Designing a nanobody against a MarR-family transcriptional regulator from Arthrobacter

The target was a DNA-binding transcriptional regulator of the MarR family from Arthrobacter, and the chain modelled may be only one domain of it. The binder was a nanobody of 117 residues, and both chains are numbered sequentially from their first residue. Every structure and every effect on binding described here was computed, and none was measured in a laboratory.

Target sequence: MPMGYWVRRLDASLQAQLDSTLARVHLSRRQWQVLDTLSAAPVTPAEIRDALRPFNAADGGGGQERDLAALVRRGLVLLLDDRLALTEAGSALRSEAAGLVEAARRELTAGIGADEYSIAVSVLERMSNNADRLASR
Starting design: QVQLVESGGGLVQPGGSLRLSCAASRSIFSNQLVGWYRQAPGKERESVASHFGDGPPNYADSVKGRFTISRDNAKNTVYLQMNSLKPEDTAVYYCTTLNFRILELSWGQGTQVTVSS

Predicted starting complex, target first:
Amino acid sequence: MPMGYWVRRLDASLQAQLDSTLARVHLSRRQWQVLDTLSAAPVTPAEIRDALRPFNAADGGGGQERDLAALVRRGLVLLLDDRLALTEAGSALRSEAAGLVEAARRELTAGIGADEYSIAVSVLERMSNNADRLASR
Amino acid sequence: QVQLVESGGGLVQPGGSLRLSCAASRSIFSNQLVGWYRQAPGKERESVASHFGDGPPNYADSVKGRFTISRDNAKNTVYLQMNSLKPEDTAVYYCTTLNFRILELSWGQGTQVTVSS
């Protein structure tokens, strides 16, 4: 099968796997990004907006409203003065999710050597750059 | 930009009640976290109450059982019912909204509440 087939199949499988892993703890990828960002420190709404920018291009921002509202409703995130912060429950859930994500990542690379993985990443990056150059012609 | 105007503050004796109102210039209920904060002289601002959607409100421990946040969607207005007022409730009270779609936080100019024996 050509490389393009495997790239599309792997990308879809990786996204589905991450979604499935986060679903075990009732989180979307956007919600995970918020909890992970807040695990370091309380941050302003503007800082959360910056962290979520990659997700919002896909759905015009409707998913952001829904996902953020759910985090507040579930008691995982609260507003302290001008900053969003994790609650105790939010911190615990973030830690649990992080463990599951790491375990899943380890399973996905089972039987694949670190050198093999590094070469594959390098090849994909280089081909992506070449493709970008061709598209700009 | 939503504009918020607080009203209903004033002077009241300990044990009394007041109802604060926060009128919004446009609808704030479908996509905004609404809240009340207060700041006493010489102290940091603190959260008093907040509410989103049809979920349960949240309250600071110091006001639980005495204060109730509510809203009237038809009037674009948020309320804070304050019962059993104490001198330590004396502060400027601010209405706030956080719009989750654009992550914009808005504040009113505040209304003074004074509880004096």

The starting design sat on a patch of the target built from helices, neighbouring strands and the loops beside them. The binder's CDR3 supplied much of the contact. Its F100 lay against the target's E65, L68, A69 and V72, while L103 was buried among P45, I48, R49 and L68. L98 rested on P45, R101 on E65, and L105 on D82. The backbones of F100 and R101 both hydrogen-bonded to Q64, and those of I102 and L103 to R49. From CDR1, N31 touched E65 and L33 touched L79, and from CDR2, F52 covered A69 and R73. Two framework residues held the edge: the side chain of Y37 hydrogen-bonded to the backbone of L79 and D81, and R45 formed a salt bridge with D81. This design was the first reference.

The first candidate carried one mutation in the middle of CDR3, F100L. It was predicted to leave binding about unchanged, so the reference stayed as it was. F100 had been an aromatic side chain spread over the target's E65, L68, A69 and V72. L100 kept the backbone hydrogen bond to Q64 and the contacts with L68 and A69, but no longer reached E65 or V72. The binder's L98 picked up a contact with L79, which may have offset the smaller side chain.

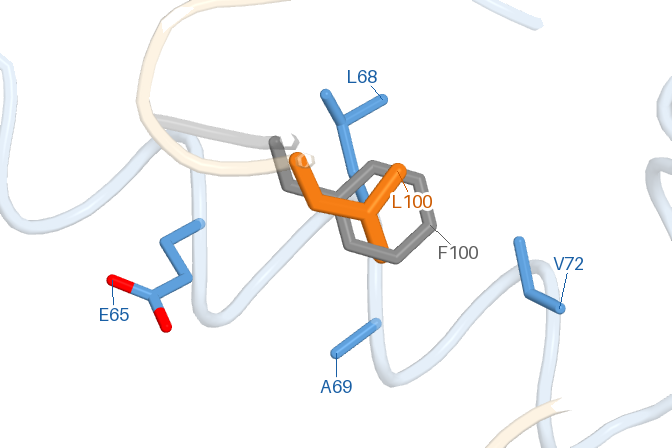
Close-up of F100L, with the old side chain in gray, the new one in orange and the target's E65, L68, A69 and V72 in blue. Only one of the repeated predictions is pictured each time, with dashes for its possible hydrogen bonds; the description keeps to bonds found in a majority of the models.

The next candidate combined S30H in CDR1 with L98P, R101P and L105I in CDR3. It was predicted to impair binding severely, and the reference was kept. In the reference, S30 had no steady contact, L98 sat on the target's P45, R101 lay along E65 with its backbone bonded to Q64, and L105 covered D82. With all four changed, the model found no placement it could trust, so there are no new contacts to read. Losing R101's positive charge beside E65 may have contributed, but the four mutations cannot be separated.

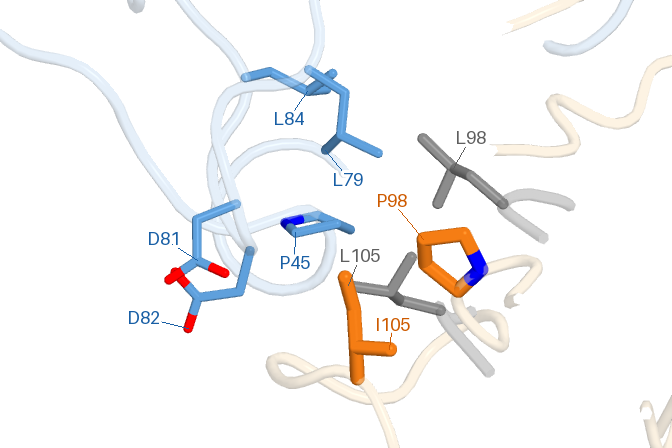
Close-up of L105I and L98P, laid onto the earlier design's pose, with the target's P45, L79, D81, D82 and L84.

L105A, near the end of CDR3, came next. By the model, this candidate was less likely to bind, and it was not adopted. L105 had been resting on the target's D82, whereas A105 made no steady contact at all. The likely reason is size, since alanine is too small to fill the space leucine had occupied.

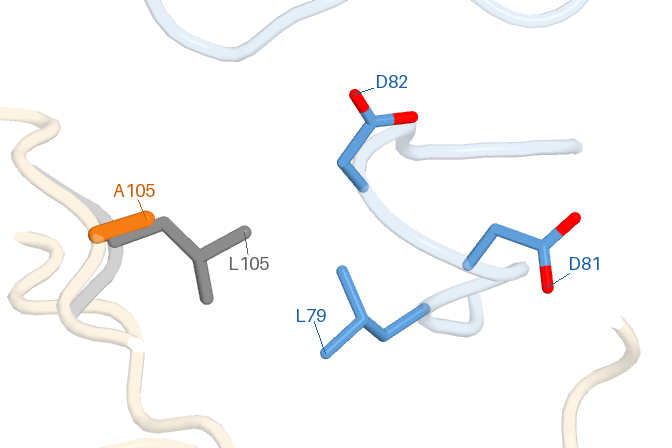
Close-up of L105A beside the target's L79, D81 and D82.

In CDR1, L33R was then tried on the same reference. The modelled interface deteriorated greatly, and the mutation was dropped. L33 had been a greasy side chain against the target's L79, on a strand. With R33 in its place, no reliable placement emerged. A positive charge facing a leucine is a poor match, which probably accounts for much of the loss.

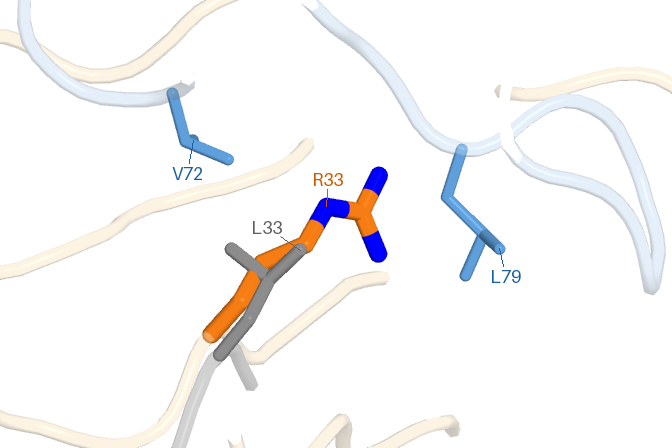
Close-up of L33R with the target's V72 and L79.

The same position was mutated again, this time as L33I. This candidate was predicted to strengthen binding, and it became the new reference. I33 still touched the target's L79 and now also reached V72 on the neighbouring helix, while the binder's L98 gained a contact with L79. In exchange, Y37 lost its hydrogen bond to the backbone of L79. Isoleucine is as greasy as leucine but shaped differently, and the extra nonpolar contact with V72 may explain the gain.

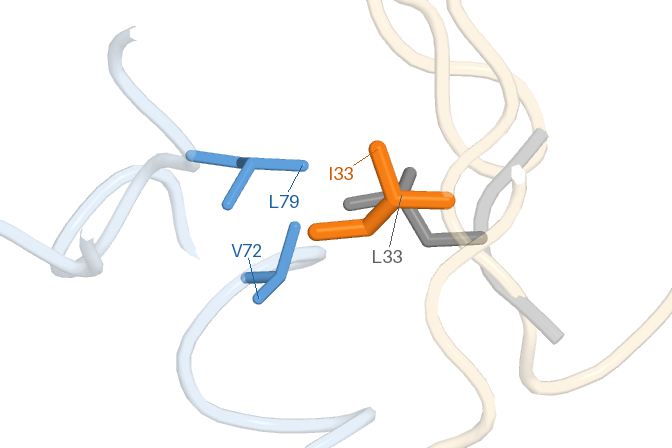
Close-up of L33I with the target's V72 and L79.

With I33 in place, L103H was tested in CDR3. Binding was predicted to weaken drastically, so the reference did not change. L103 had been enclosed by the target's P45, I48, R49, Q64 and L68, with its backbone bonded to R49. Once histidine replaced it, the model no longer gave a dependable arrangement. Histidine is polar and probably unsuited to a largely greasy pocket.

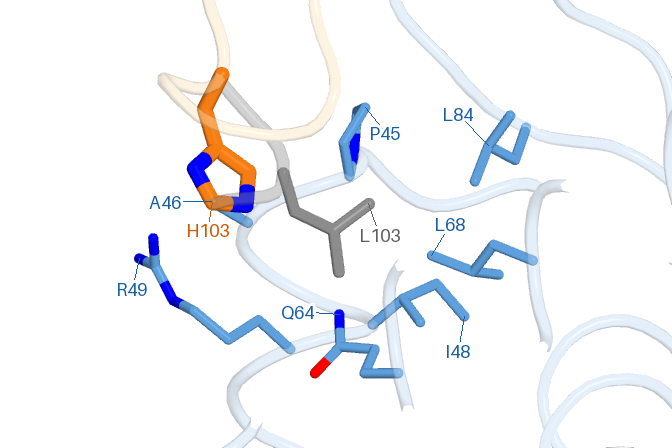
Close-up of L103H with the target's P45, A46, I48, R49, Q64, L68 and L84.

F100L was then tried again, now alongside I33. This time the mutation was predicted to boost binding, and it was carried forward. The local changes matched those seen before: L100 kept its backbone hydrogen bond to the target's Q64 and its contacts with L68 and A69, and gave up those with E65 and V72. Fewer contacts do not explain a gain. What differed was the background, because I33 already covered V72, and that may have made the phenylalanine's reach less necessary.

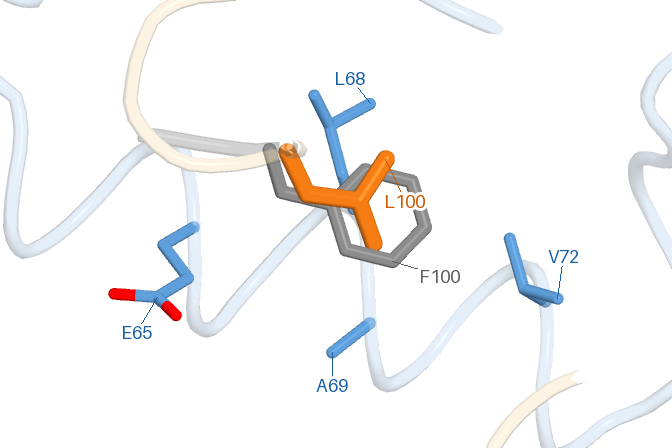
Close-up of F100L in the design carrying I33, with the target's E65, L68, A69 and V72.

Attention moved to CDR2 with F52I. Binding was predicted to stay about level, and the reference was retained. F52 had covered the target's A69, V72 and R73, and I52 covered the same three residues. Nearby, N31 exchanged a hydrogen bond with E65 for one with R73 and also touched A69. A greasy side chain seems to serve here whether or not it is aromatic.

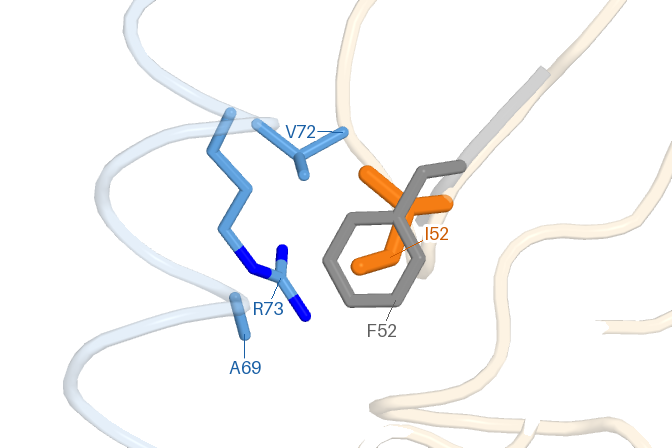
Close-up of F52I with the target's A69, V72 and R73.

Another candidate joined S50T in CDR2 to I102W, L103R and L105E in CDR3. It was predicted to diminish binding very strongly, and none of the four was kept. S50 and I102 had made only marginal contact through their side chains, but L103 filled its pocket around the target's P45, I48 and L68, and L105 lay on L79 and D82. No trustworthy pose came out of the combination. Two of the mutations set like charges near each other, L103R by the target's R49 and L105E by D82, which may have hurt, though the effects of the four remain entangled.

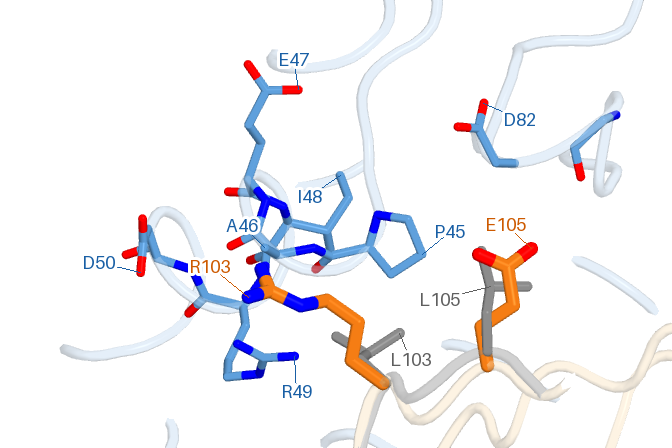
Close-up of L103R and L105E, laid onto the earlier design's pose, with the target's P45, A46, E47, I48, R49, D50, D81 and D82.

F52I returned in a group of four CDR2 mutations, with G53S, G55A and N58R. The modelled interface improved, and all four entered the reference. I52 held the same contacts with the target's A69, V72 and R73 as F52 had. S53 gained a backbone hydrogen bond to R73, A55 touched R73 where G55 had touched nothing, and R58 stayed at the margin near G75, L78 and T87. In CDR1, the backbone of S30 and the residue N31 also bonded to R73, while L98 lost a contact with L84. The added contacts around R73 probably helped. F52I alone had made little difference, so the gain seems to need the other mutations, but which of them mattered is unknown.

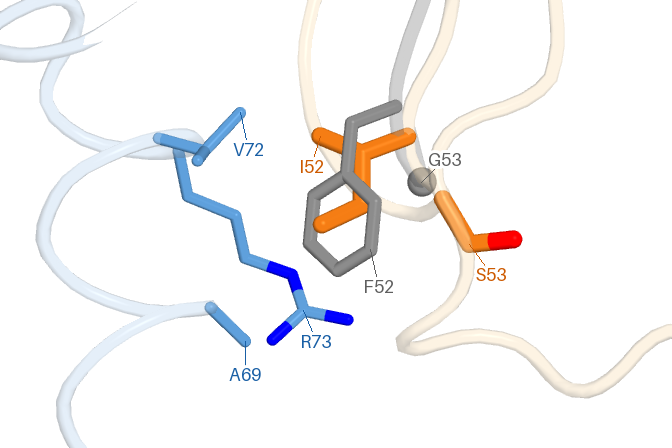
Close-up of F52I and G53S with the target's A69, V72 and R73.

R101K followed in CDR3. The model rated this candidate about equal to the reference, which stayed in place. R101 had lain against the target's E65 with its backbone bonded to Q64, and K101 did both. Since lysine and arginine are both long and positively charged, either probably suits the acidic E65.

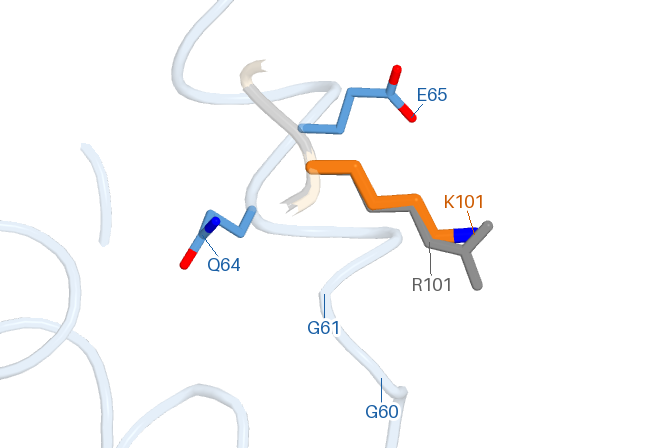
Close-up of R101K with the target's G60, G61, Q64 and E65.

One residue earlier in the loop, L100R was tried. It was predicted to weaken binding greatly and was rejected. L100 had rested on the target's E65, L68 and A69, with its backbone bonded to Q64. With R100 the model lost any convincing pose. Although E65 is acidic, a charged side chain was probably a bad fit against L68 and A69.

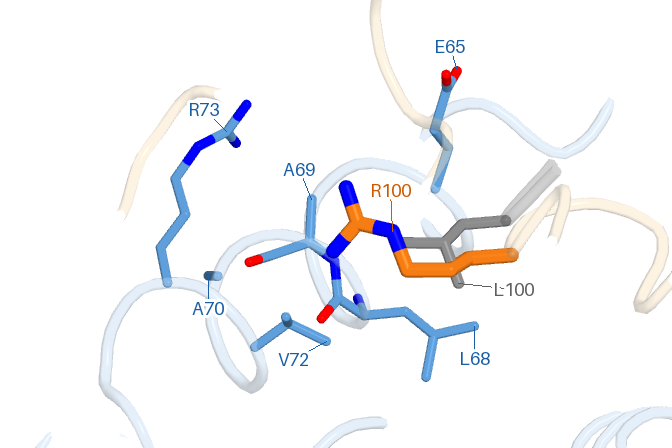
Close-up of L100R, laid onto the earlier design's pose, with the target's E65, L68, A69, A70, V72 and R73.

In CDR1, S30D was the next mutation. Predicted binding hardly moved, and S30 was kept. S30 met the target's R73 through a backbone hydrogen bond, and D30 formed the same one. The aspartate's negative charge might have been expected to attract R73, but no salt bridge appeared in the model, in line with the flat result.

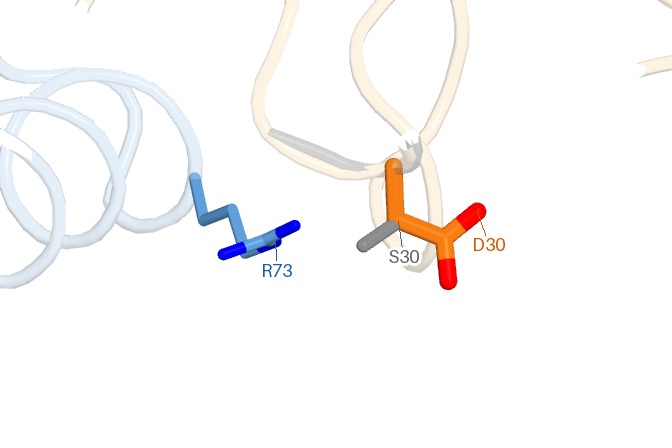
Close-up of S30D with the target's R73.

Q32A, also in CDR1, gave a candidate no more and no less likely to bind, by the model, and the reference stood. Neither Q32 nor A32 made a steady contact with the target. The backbone hydrogen bond from S30 to R73 disappeared, apparently at little cost. A side chain that touches nothing can probably be shortened without much effect.

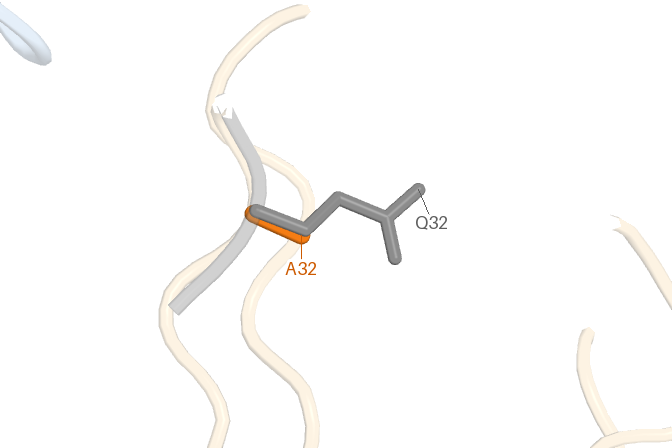
Close-up of Q32A, where no target residue is close enough to be drawn.

L105K then placed a positive charge near the end of CDR3. It was predicted to impair binding, and the reference was not replaced. L105 had covered the target's D82, and K105 formed a salt bridge with it. Meanwhile R45 lost its salt bridge with D81 and Y37 its hydrogen bond to the backbone of L79, with only a backbone hydrogen bond from S47 to D81 gained. The new charge pairing probably did not make up for what was lost around it.

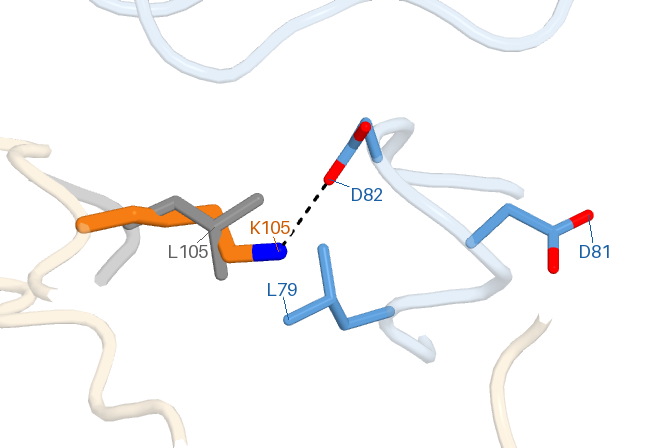
Close-up of L105K with the target's L79, D81 and D82.

Another group paired S53N and R58N in CDR2 with L98V and I102V in CDR3. The modelled interface deteriorated sharply, and the group was discarded. V98 still touched the target's P45 and L79, and the backbone of V102 still bonded to R49. In CDR2, N53 kept only a faint contact with R73 in place of the backbone hydrogen bond, and N58 lost its marginal contacts. The bond from S30 to R73 went too. Weaker hold on R73 may be part of the reason, but these contacts do not account for so large a drop, and no single mutation can be blamed.

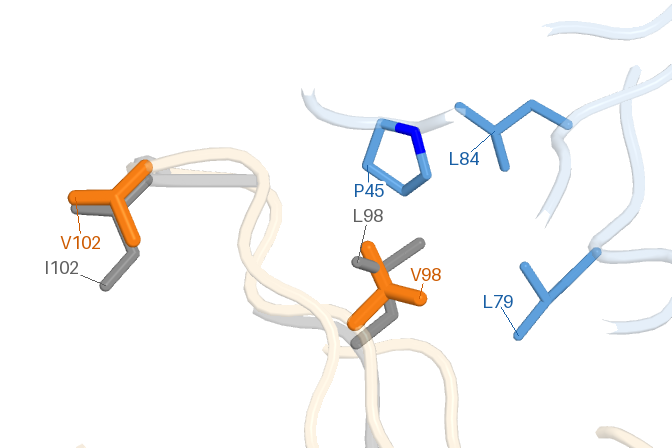
Close-up of L98V and I102V with the target's P45, L79 and L84.

F29S, in CDR1, was tested on the same reference. The candidate was predicted to bind about as well as before, and F29 stayed. F29 had no steady contact with the target, and S29 only grazed E65. Swapping a large aromatic residue for a small polar one probably mattered little because the position lies outside the main contact.

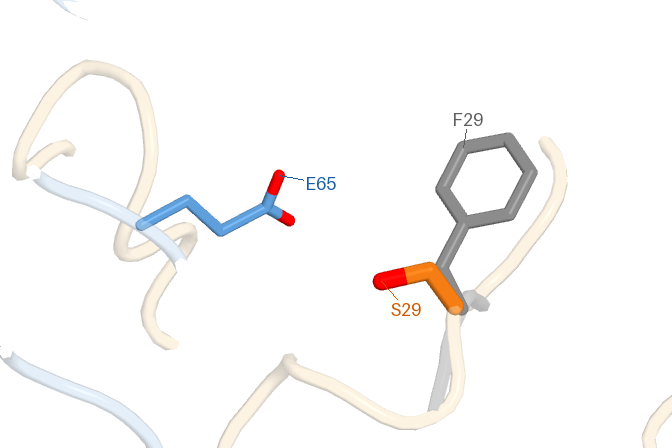
Close-up of F29S with the target's E65.

The best design overall was therefore the reference carrying L33I, F100L, F52I, G53S, G55A and N58R. It was predicted to bind far better than the starting design, in a pose the model held with confidence.

Final design: QVQLVESGGGLVQPGGSLRLSCAASRSIFSNQIVGWYRQAPGKERESVASHISDAPPRYADSVKGRFTISRDNAKNTVYLQMNSLKPEDTAVYYCTTLNLRILELSWGQGTQVTVSS

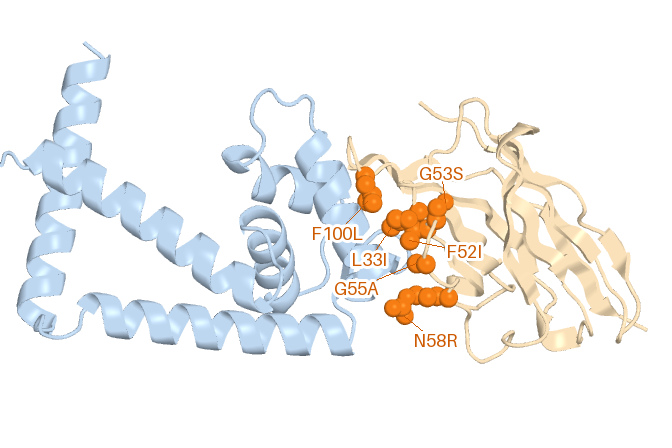
The whole final complex, with the target in pale blue, the binder in pale orange and the side chains that differ from the start shown as orange spheres.

For this target, the predictions favor a greasy centre with polar and charged contacts around it. At position 103 of the binder they favor leucine, set among the target's P45, I48 and L68. Histidine there was predicted to be very damaging, and arginine failed as part of a group. Position 100 should also stay greasy, to meet L68 and A69. Leucine was favored over phenylalanine only once I33 was present, and arginine was strongly disfavored. At position 33, isoleucine was preferred to leucine against V72 and L79, and arginine again did badly. Position 52 accepted either phenylalanine or isoleucine over A69, V72 and R73.

Position 105 is best left as leucine beside D82. Alanine and lysine were each predicted to be worse, even though lysine formed a salt bridge, while isoleucine and glutamate were seen only in failed groups. At 101, a long positive side chain suits E65, and arginine and lysine looked interchangeable. Y37 and R45 were never mutated, but their bonds to L79 and D81 look worth preserving. Around R73, the combination of I52, S53, A55 and R58 was favored, without showing which members are essential.

Positions 29, 30 and 32 tolerated the single mutations tried, so they offer room for change but little sign of gain. Positions 98 and 102 were altered only within groups that failed, so caution is sensible there, though their own preferences remain open. Above all, the predictions advise against putting a charge at 33 or 100, or a polar side chain at 103, where the target presents mostly greasy surface.